Interface mutations in a nanobody against a Microbacteriaceae DUF3562 protein

A tyrosine in a loop of the target, a DUF3562 domain-containing protein from Microbacteriaceae, formed the centre of the site, surrounded by nanobody side chains. Beside it ran a helix bearing hydrophobic and then basic residues. All structures, and all judgments of whether binding rose, fell or held, were computed rather than measured.

Target sequence: MTTDFDLDQVVRDVTANVRKKFPDHSEEQVAPLVREELAGLQDRPVQDYLTVLTERAVKRRLKREARGE

Starting nanobody: QVQLQESGGGLVQAGGSLRLSCTTSGFTDNDRIESWFRQAPGEEREFVGAILVDDGTTDYADSVKGRFTISRDNAKNTFYLQMNSLKTEDTAVYYCAALDLGDSEDYPLNPKLYWGQGTQVTVSS

This is the structural model for those sequences.
């Protein structure tokens, strides 16, 4: 096991978890958002929390979309 | 001021269970991550798992998945680590921690991470 994160695995895991809460959204709709939010987090000092922070960011974004924002 | 205090550590036989508690105070909102870390003698502190307080989202280190569960009791401002199927390699000082996010989409460039004092868990064979 290297010290580098497997970013594709993070994307797959977060995408699956987000879709459990937003089942009307497809993988094609969710995975690009996950990649975008994860990219914004990779240079931050909170690396142990990358999965939870990415999931939080995508879920907040989808909630705003559902309210028409 | 923000304070975290662990309790519930002790000696347990391998295969057994133990529940740790962390009581929090001083936070002003629910936009934070509550988490558990552990440190065995001679090793660096290791992430165990986390919960996003707002919606209960969890993540766990691979070494504890399926055996450990984080939960919280909002009325008591307390979160827990339920440890099942304990192994001798789980022996460590366990620390609770909280990362304050402040309802910000600009995740902290300068994170405010608060720590408890630690509680010893010893798993005997």
């Amino acid at each position: 096991m290297t010290t580098d994160f497997d970013l594709d695995q993070v994307v797959r895991d977060v995408t699956a978890n987000v879709r459990k809460k937003f089942p009307d959204h497809s993988e094609e709709q969710v995975a690009p958002l996950v990649r975008e939010e994860l990219a914004g987090l990779q240079d931050r000092p909170v690396q142990d929390y990358l999965t939870v922070l990415t999931e939080r960011a995508v879920k907040r974004r989808l909630k705003r979309e559902a309210r028409g924002e | 001021q923000v304070q975290l205090q662990e309790s519930g550590g002790g000696l347990v036989q391998a295969g057994g269970s133990l529940r740790l508690s962390c009581t929090t105070s001083g936070f002003t909102d629910n936009d934070r991550i509550e988490s558990w870390f552990r440190q065995a003698p001679g090793e660096e502190r290791e992430f165990v798992g986390a919960i996003l307080v707002d919606d209960g989202t969890t993540d766990y280190a691979d070494s504890v998945k399926g055996r450990f569960t984080i939960s919280r009791d909002n009325a008591k401002n307390t979160f827990y680590l339920q440890m099942n199927s304990l192994k001798t390699e789980d022996t460590a000082v366990y620390y609770c921690a909280a990362l304050d996010l402040g309802d910000s989409e600009d995740y902290p460039l300068n994170p405010k991470l608060y720590w408890g004092q630690g509680t010893q868990v010893t798993v005997s064979s």

Numbering is sequential along each chain, not by an antibody scheme. Initially, binder Ile33, Ser35, Phe37, Phe47, Ala50 and Leu99 enclosed target Tyr49, while acidic residues in the binder's CDR loops paired with target Arg56, Lys59, Arg60 and Arg64. Each round mutated the parent, meaning the best binder so far.

1. With E105D/D106Y/P111I, the binder was predicted to grip the target worse. In CDR3, Asp105 traded the salt bridge to target Arg64 for bridges to Arg60 and Arg67 and a backbone hydrogen bond to Arg64. Tyr106 newly rested against target Arg64, and Ile111 grazed target Val46. However, binder Asp103 lost target Arg60 and binder Tyr107 left target Leu53, which may have outweighed the gains. The parent was kept.

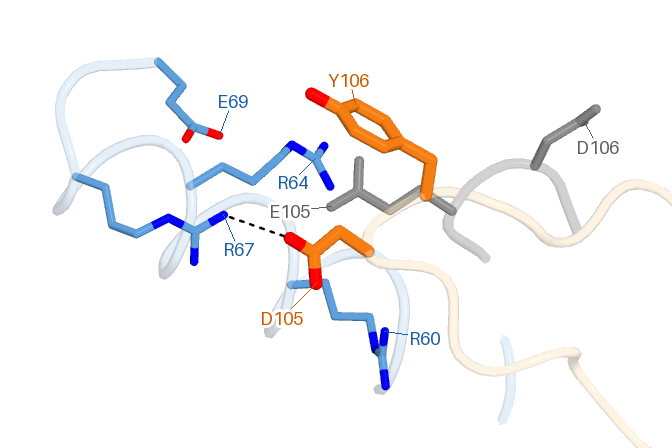
E105D and D106Y near target Arg60, Arg64 and Arg67, with the old binder laid onto the new pose (old side chains gray, new orange, target blue). Throughout, dashed lines are the polar contacts of just the one model drawn; the description keeps to bonds found in a majority of the models.

2. For the D54S/L99I/Y107N variant, binding was expected to be weaker than the parent's. No reliable pose emerged. In the parent, which was retained, Asp54 had no steady contact, Leu99 lay against target Val46 and Tyr49, and Tyr107 covered target Leu41 and Leu53. Disturbing this nonpolar packing without replacing it was a plausible cost.

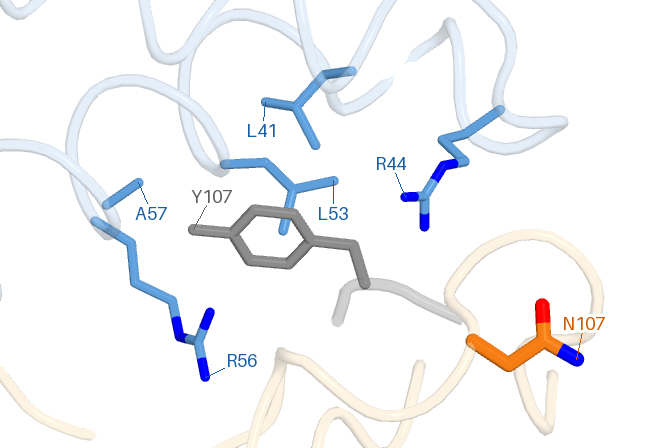
Y107N laid onto the parent's pose, near target Leu41, Arg44 and Leu53.

3. The D55E/L101W/P111L form was predicted to grip far less tightly and was dropped. It could not be placed with confidence. Parent Asp55 had paired with target Lys59, Leu101 had fitted against target Leu53 and Arg56, and Pro111 had lacked a steady partner. Glutamate keeps the charge but reaches farther, and tryptophan is much bulkier than leucine, so either might have spoiled the fit.

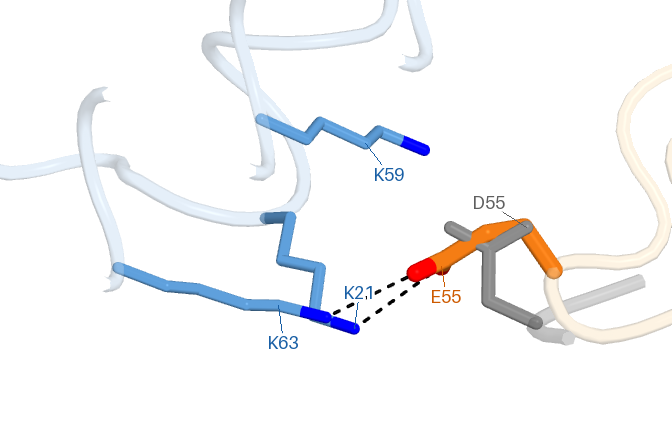
D55E near target Lys21, Lys59 and Lys63.

4. D103G/S104G/E105D merited a look because it left predicted binding about the same. Gly103 gave up the salt bridge to target Arg60, Gly104 kept the backbone hydrogen bond to target Arg56 and added another to Arg60, and Asp105 still paired with target Arg64. The side chains at binder positions 103 and 104 seemed dispensable in this combination. The parent stayed.

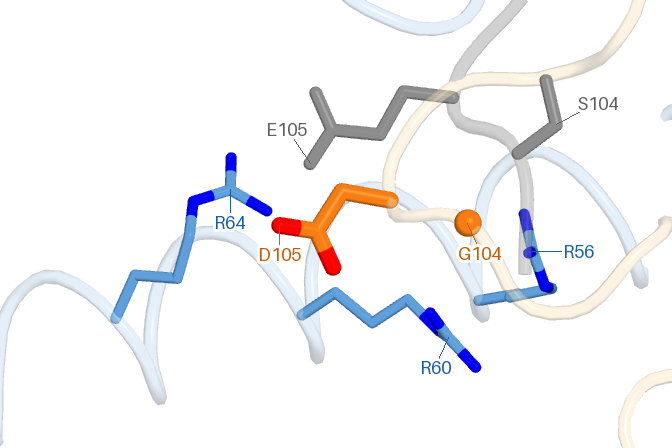
E105D and S104G with target Arg56, Arg60 and Arg64.

5. In the presence of T57I/G102S/Y107G, modelled binding appeared diminished. Ile57 in CDR2 still lay against target Glu55 and Lys59 but, lacking a hydroxyl, lost the hydrogen bond to the lysine. Position 102 remained unengaged. Gly107 surrendered the tyrosine's contacts with target Leu41, Arg44 and Leu53, and binder Asp103 and Glu105 lost their salt bridges. Little seemed to offset these losses, and the variant was set aside.

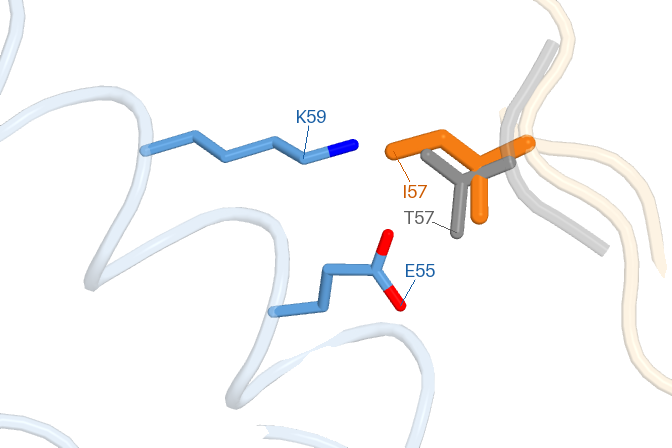
T57I beside target Glu55 and Lys59.

6. D31S/T57V/Y107N greatly weakened predicted binding and was not kept. No dependable complex was obtained. The mutations removed the CDR1 charge that had paired with target Arg56, the hydroxyl beside target Lys59 and the ring over target Leu41 and Leu53, losses that may have added up.

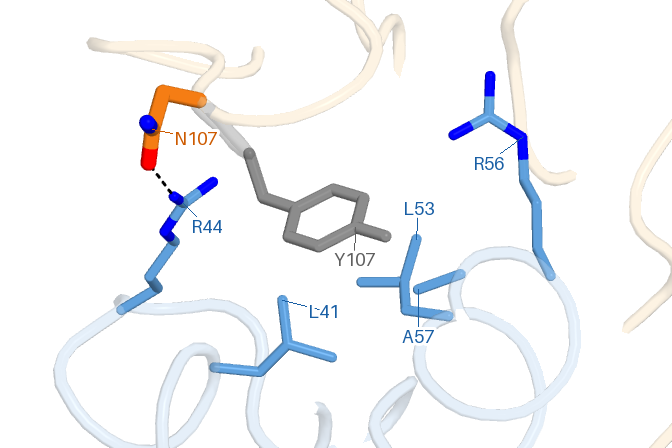
Y107N with target Leu41, Arg44 and Leu53.

7. With L99P/Y107S/P111L, the binder was expected to grip far worse, and the parent stood. The pose was uncertain. Proline restricts the backbone and might have distorted CDR3 where Leu99 had met target Val46 and Tyr49, while serine offered little to cover target Leu41 and Leu53. Binder Pro111 had no steady contact to lose.

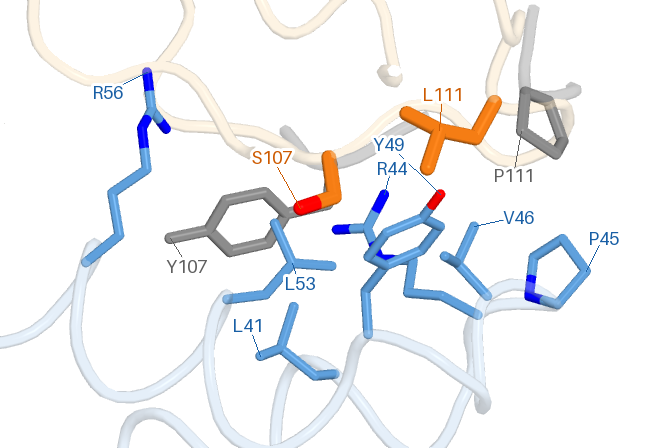
Y107S and P111L near target Leu41, Pro45, Val46 and Leu53.

8. For the L101G/D106K/P111T variant, computed binding fell far below the parent's, so it was discarded. No convincing pose was found. Of the replaced residues, only Leu101 had steadily touched the target, at Leu53 and Arg56. Glycine may have left that surface bare, and an added lysine may have suited the basic site poorly.

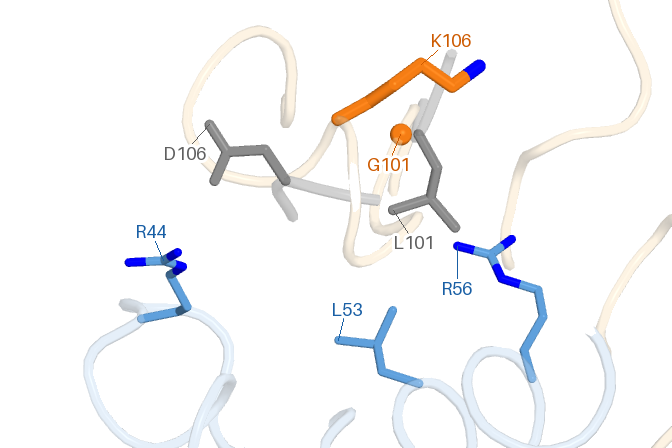
L101G and D106K near target Arg44, Leu53 and Arg56.

9. The I33N/D55S/Y107R form was modelled as gripping far less tightly and was not adopted. Its placement was unresolved. Polar asparagine replaced an isoleucine nestled among target Tyr49, Val52 and Leu53, serine removed the charge facing target Lys59, and arginine added positive charge near target Arg44. Any of these could have contributed.

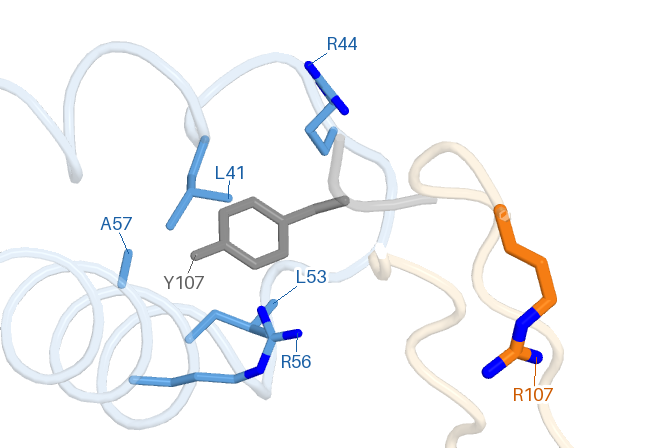
Y107R superposed on the parent's pose, with target Leu41, Arg44 and Leu53.

10. T57Y/D103W/E105K was of interest because it severely impaired predicted binding. No trustworthy pose resulted, and the parent remained. Tyrosine may have crowded target Glu55 and Lys59, where threonine had fitted. Meanwhile, the acids paired with target Arg60 and Arg64 gave way to a bulky ring and a potentially repulsive lysine.

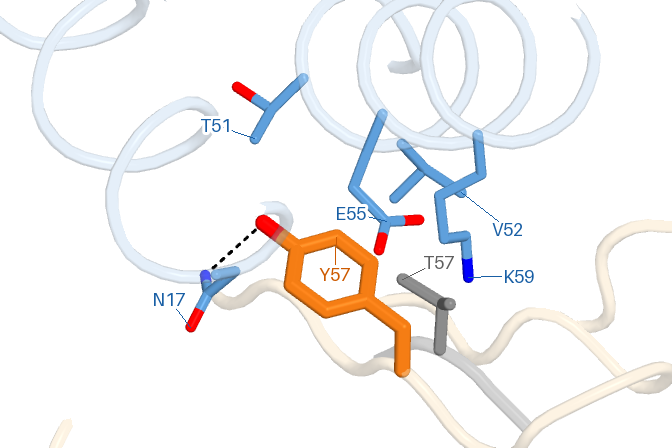
T57Y near target Val52, Glu55 and Lys59.

11. In the presence of D31S/E105D/Y107N, computed binding appeared reduced. Ser31 held target Arg56 by a hydrogen bond instead of a salt bridge, Asp105 switched from target Arg64 to Arg60, and Asn107 merely brushed target Arg44. Binder Pro108 gained a backbone hydrogen bond to target Arg44, while Ser104 lost its own to target Arg56. These polar contacts apparently did not make up for the missing charge and ring. The parent was kept.

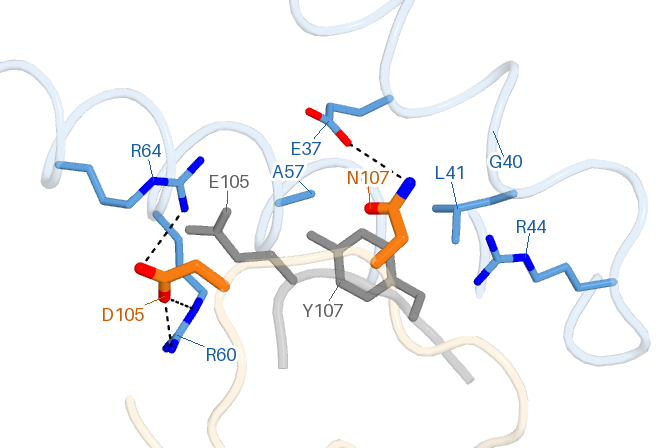
Y107N and E105D near target Arg44, Arg60 and Arg64, with the old binder laid onto the new pose.

12. S35F/D103W/P111F sharply weakened predicted binding and was dropped. The complex could not be modelled reliably. Binder Ser35 had hydrogen-bonded to target Tyr49, and phenylalanine, larger and without a hydroxyl, may have obstructed that pocket. Trp103 also removed the charge facing target Arg60, while Phe111 replaced an unengaged proline.

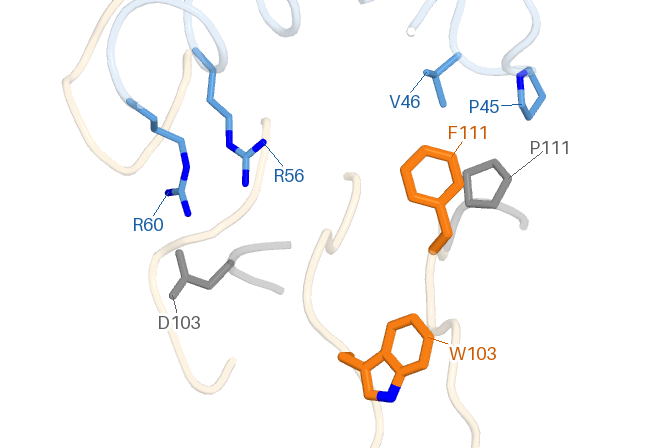
D103W and P111F laid onto the parent's pose, near target Pro45, Val46, Arg56 and Arg60.

13. With L101A/D103W/D106Y, the binder was predicted to hold the target less well, leaving the parent in place. The pose was again doubtful. Alanine was perhaps too short to reproduce leucine's packing against target Leu53 and Arg56. Its effect could not be separated from removing the acid opposite target Arg60 or adding a ring at the unengaged position 106.

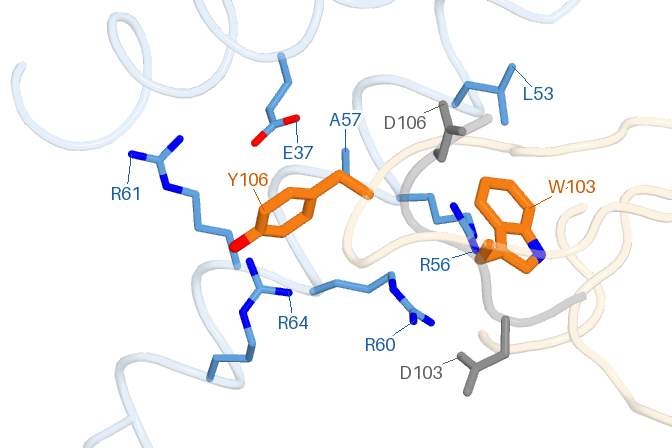
D106Y and D103W superposed on the parent's pose, with target Arg56, Arg60 and Arg64.

14. For the D59Y/D103E/S104W variant, expected binding was weaker than that of the parent, which was retained. No clear pose emerged. Parent Asp59 had rested on target Thr51, Asp103 had paired with target Arg60, and Ser104 had made a backbone hydrogen bond to target Arg56. Every replacement was larger, so crowding was a possible cause.

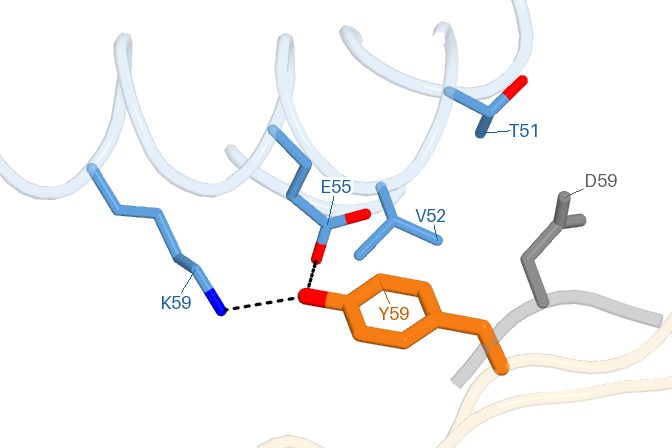
D59Y near target Thr51, Val52 and Glu55.

15. The D106Y/Y107D/L113R form was predicted to grip far more tightly and became the parent. Where Leu113 had only grazed target Tyr49, Arg113 lay against it and formed a salt bridge with target Asp48. Arginine's long, positively tipped side chain suits an aromatic ring beside an acid and may have helped, although it was not tested alone. Tyr106 lightly touched target Val46, Asp107 lost the tyrosine's contacts, and binder residues 103 to 105 released target Arg60, Arg56 and Arg64. The contacts did not fully explain so large a gain.

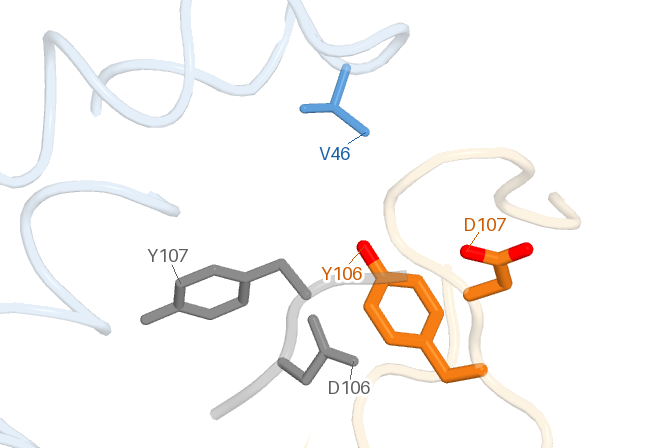
Y107D and D106Y with target Val46, the old binder laid onto the new pose.

16. G102S/E105D/P111I deserved attention because it improved predicted binding over the new parent, and it was carried forward. Position 102 still had no steady partner, Asp105 now brushed target Arg44, and Ile111 lay against target Pro45, whereas proline had also met Val46. Binder Tyr106 settled onto target Leu41, Arg44 and Leu53, while Arg113 lost its contacts with target Asp48 and Tyr49. Restoring a ring to the patch once covered by binder Tyr107 may have accounted for the gain.

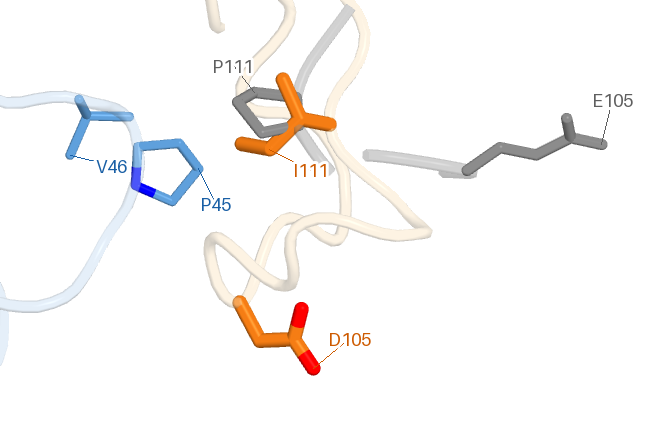
P111I and E105D with target Pro45 and Val46.

The best design overall carried G102S/E105D/D106Y/Y107D/P111I/L113R. Its interface was confidently modelled, and it was predicted to bind far better than the starting nanobody.

Final sequence: QVQLQESGGGLVQAGGSLRLSCTTSGFTDNDRIESWFRQAPGEEREFVGAILVDDGTTDYADSVKGRFTISRDNAKNTFYLQMNSLKTEDTAVYYCAALDLSDSDYDPLNIKRYWGQGTQVTVSS

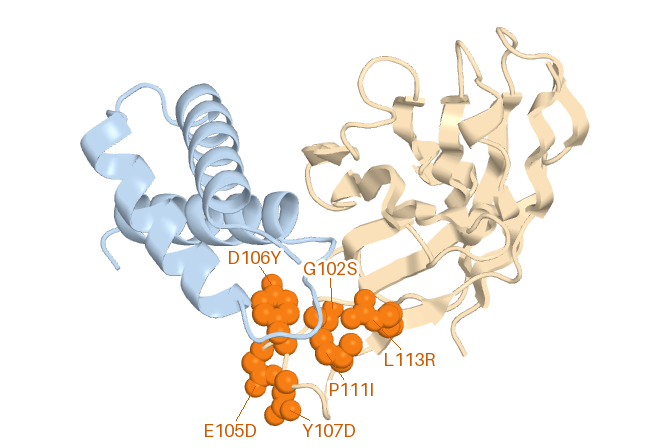
The final complex, with the target pale blue, the binder pale orange and side chains that differ from the start as orange spheres.

The predictions favored a largely hydrophobic pocket around target Tyr49, built from binder Ile33, Phe37, Phe47, Ala50 and Leu99, with a small hydrogen-bonding serine at position 35. Along the target helix, they favored binder Leu52 and Leu101 against Val52, Leu53 and Arg56, acids at binder positions 31 and 55 opposite target Arg56 and Lys59, and compact polar residues at binder positions 57 and 59. In CDR3, the best arrangement put Tyr106 over target Leu41, Arg44 and Leu53, with binder Pro108 and Ile111 against target Pro45 and Arg113 hydrogen-bonded to that proline's backbone. Salt bridges to target Arg60 and Arg64 appeared optional.

Because mutations always came in groups, the cautions remained inferences. The predictions disfavored variants that put a polar residue at binder position 33, a bulky ring at 35, 57, 59, 103 or 104, or a substitute for Leu99 or Leu101. Removing binder Tyr107 was favored only alongside Tyr106 and Arg113, when CDR3 gained new side-chain contacts with the target loop bearing Tyr49.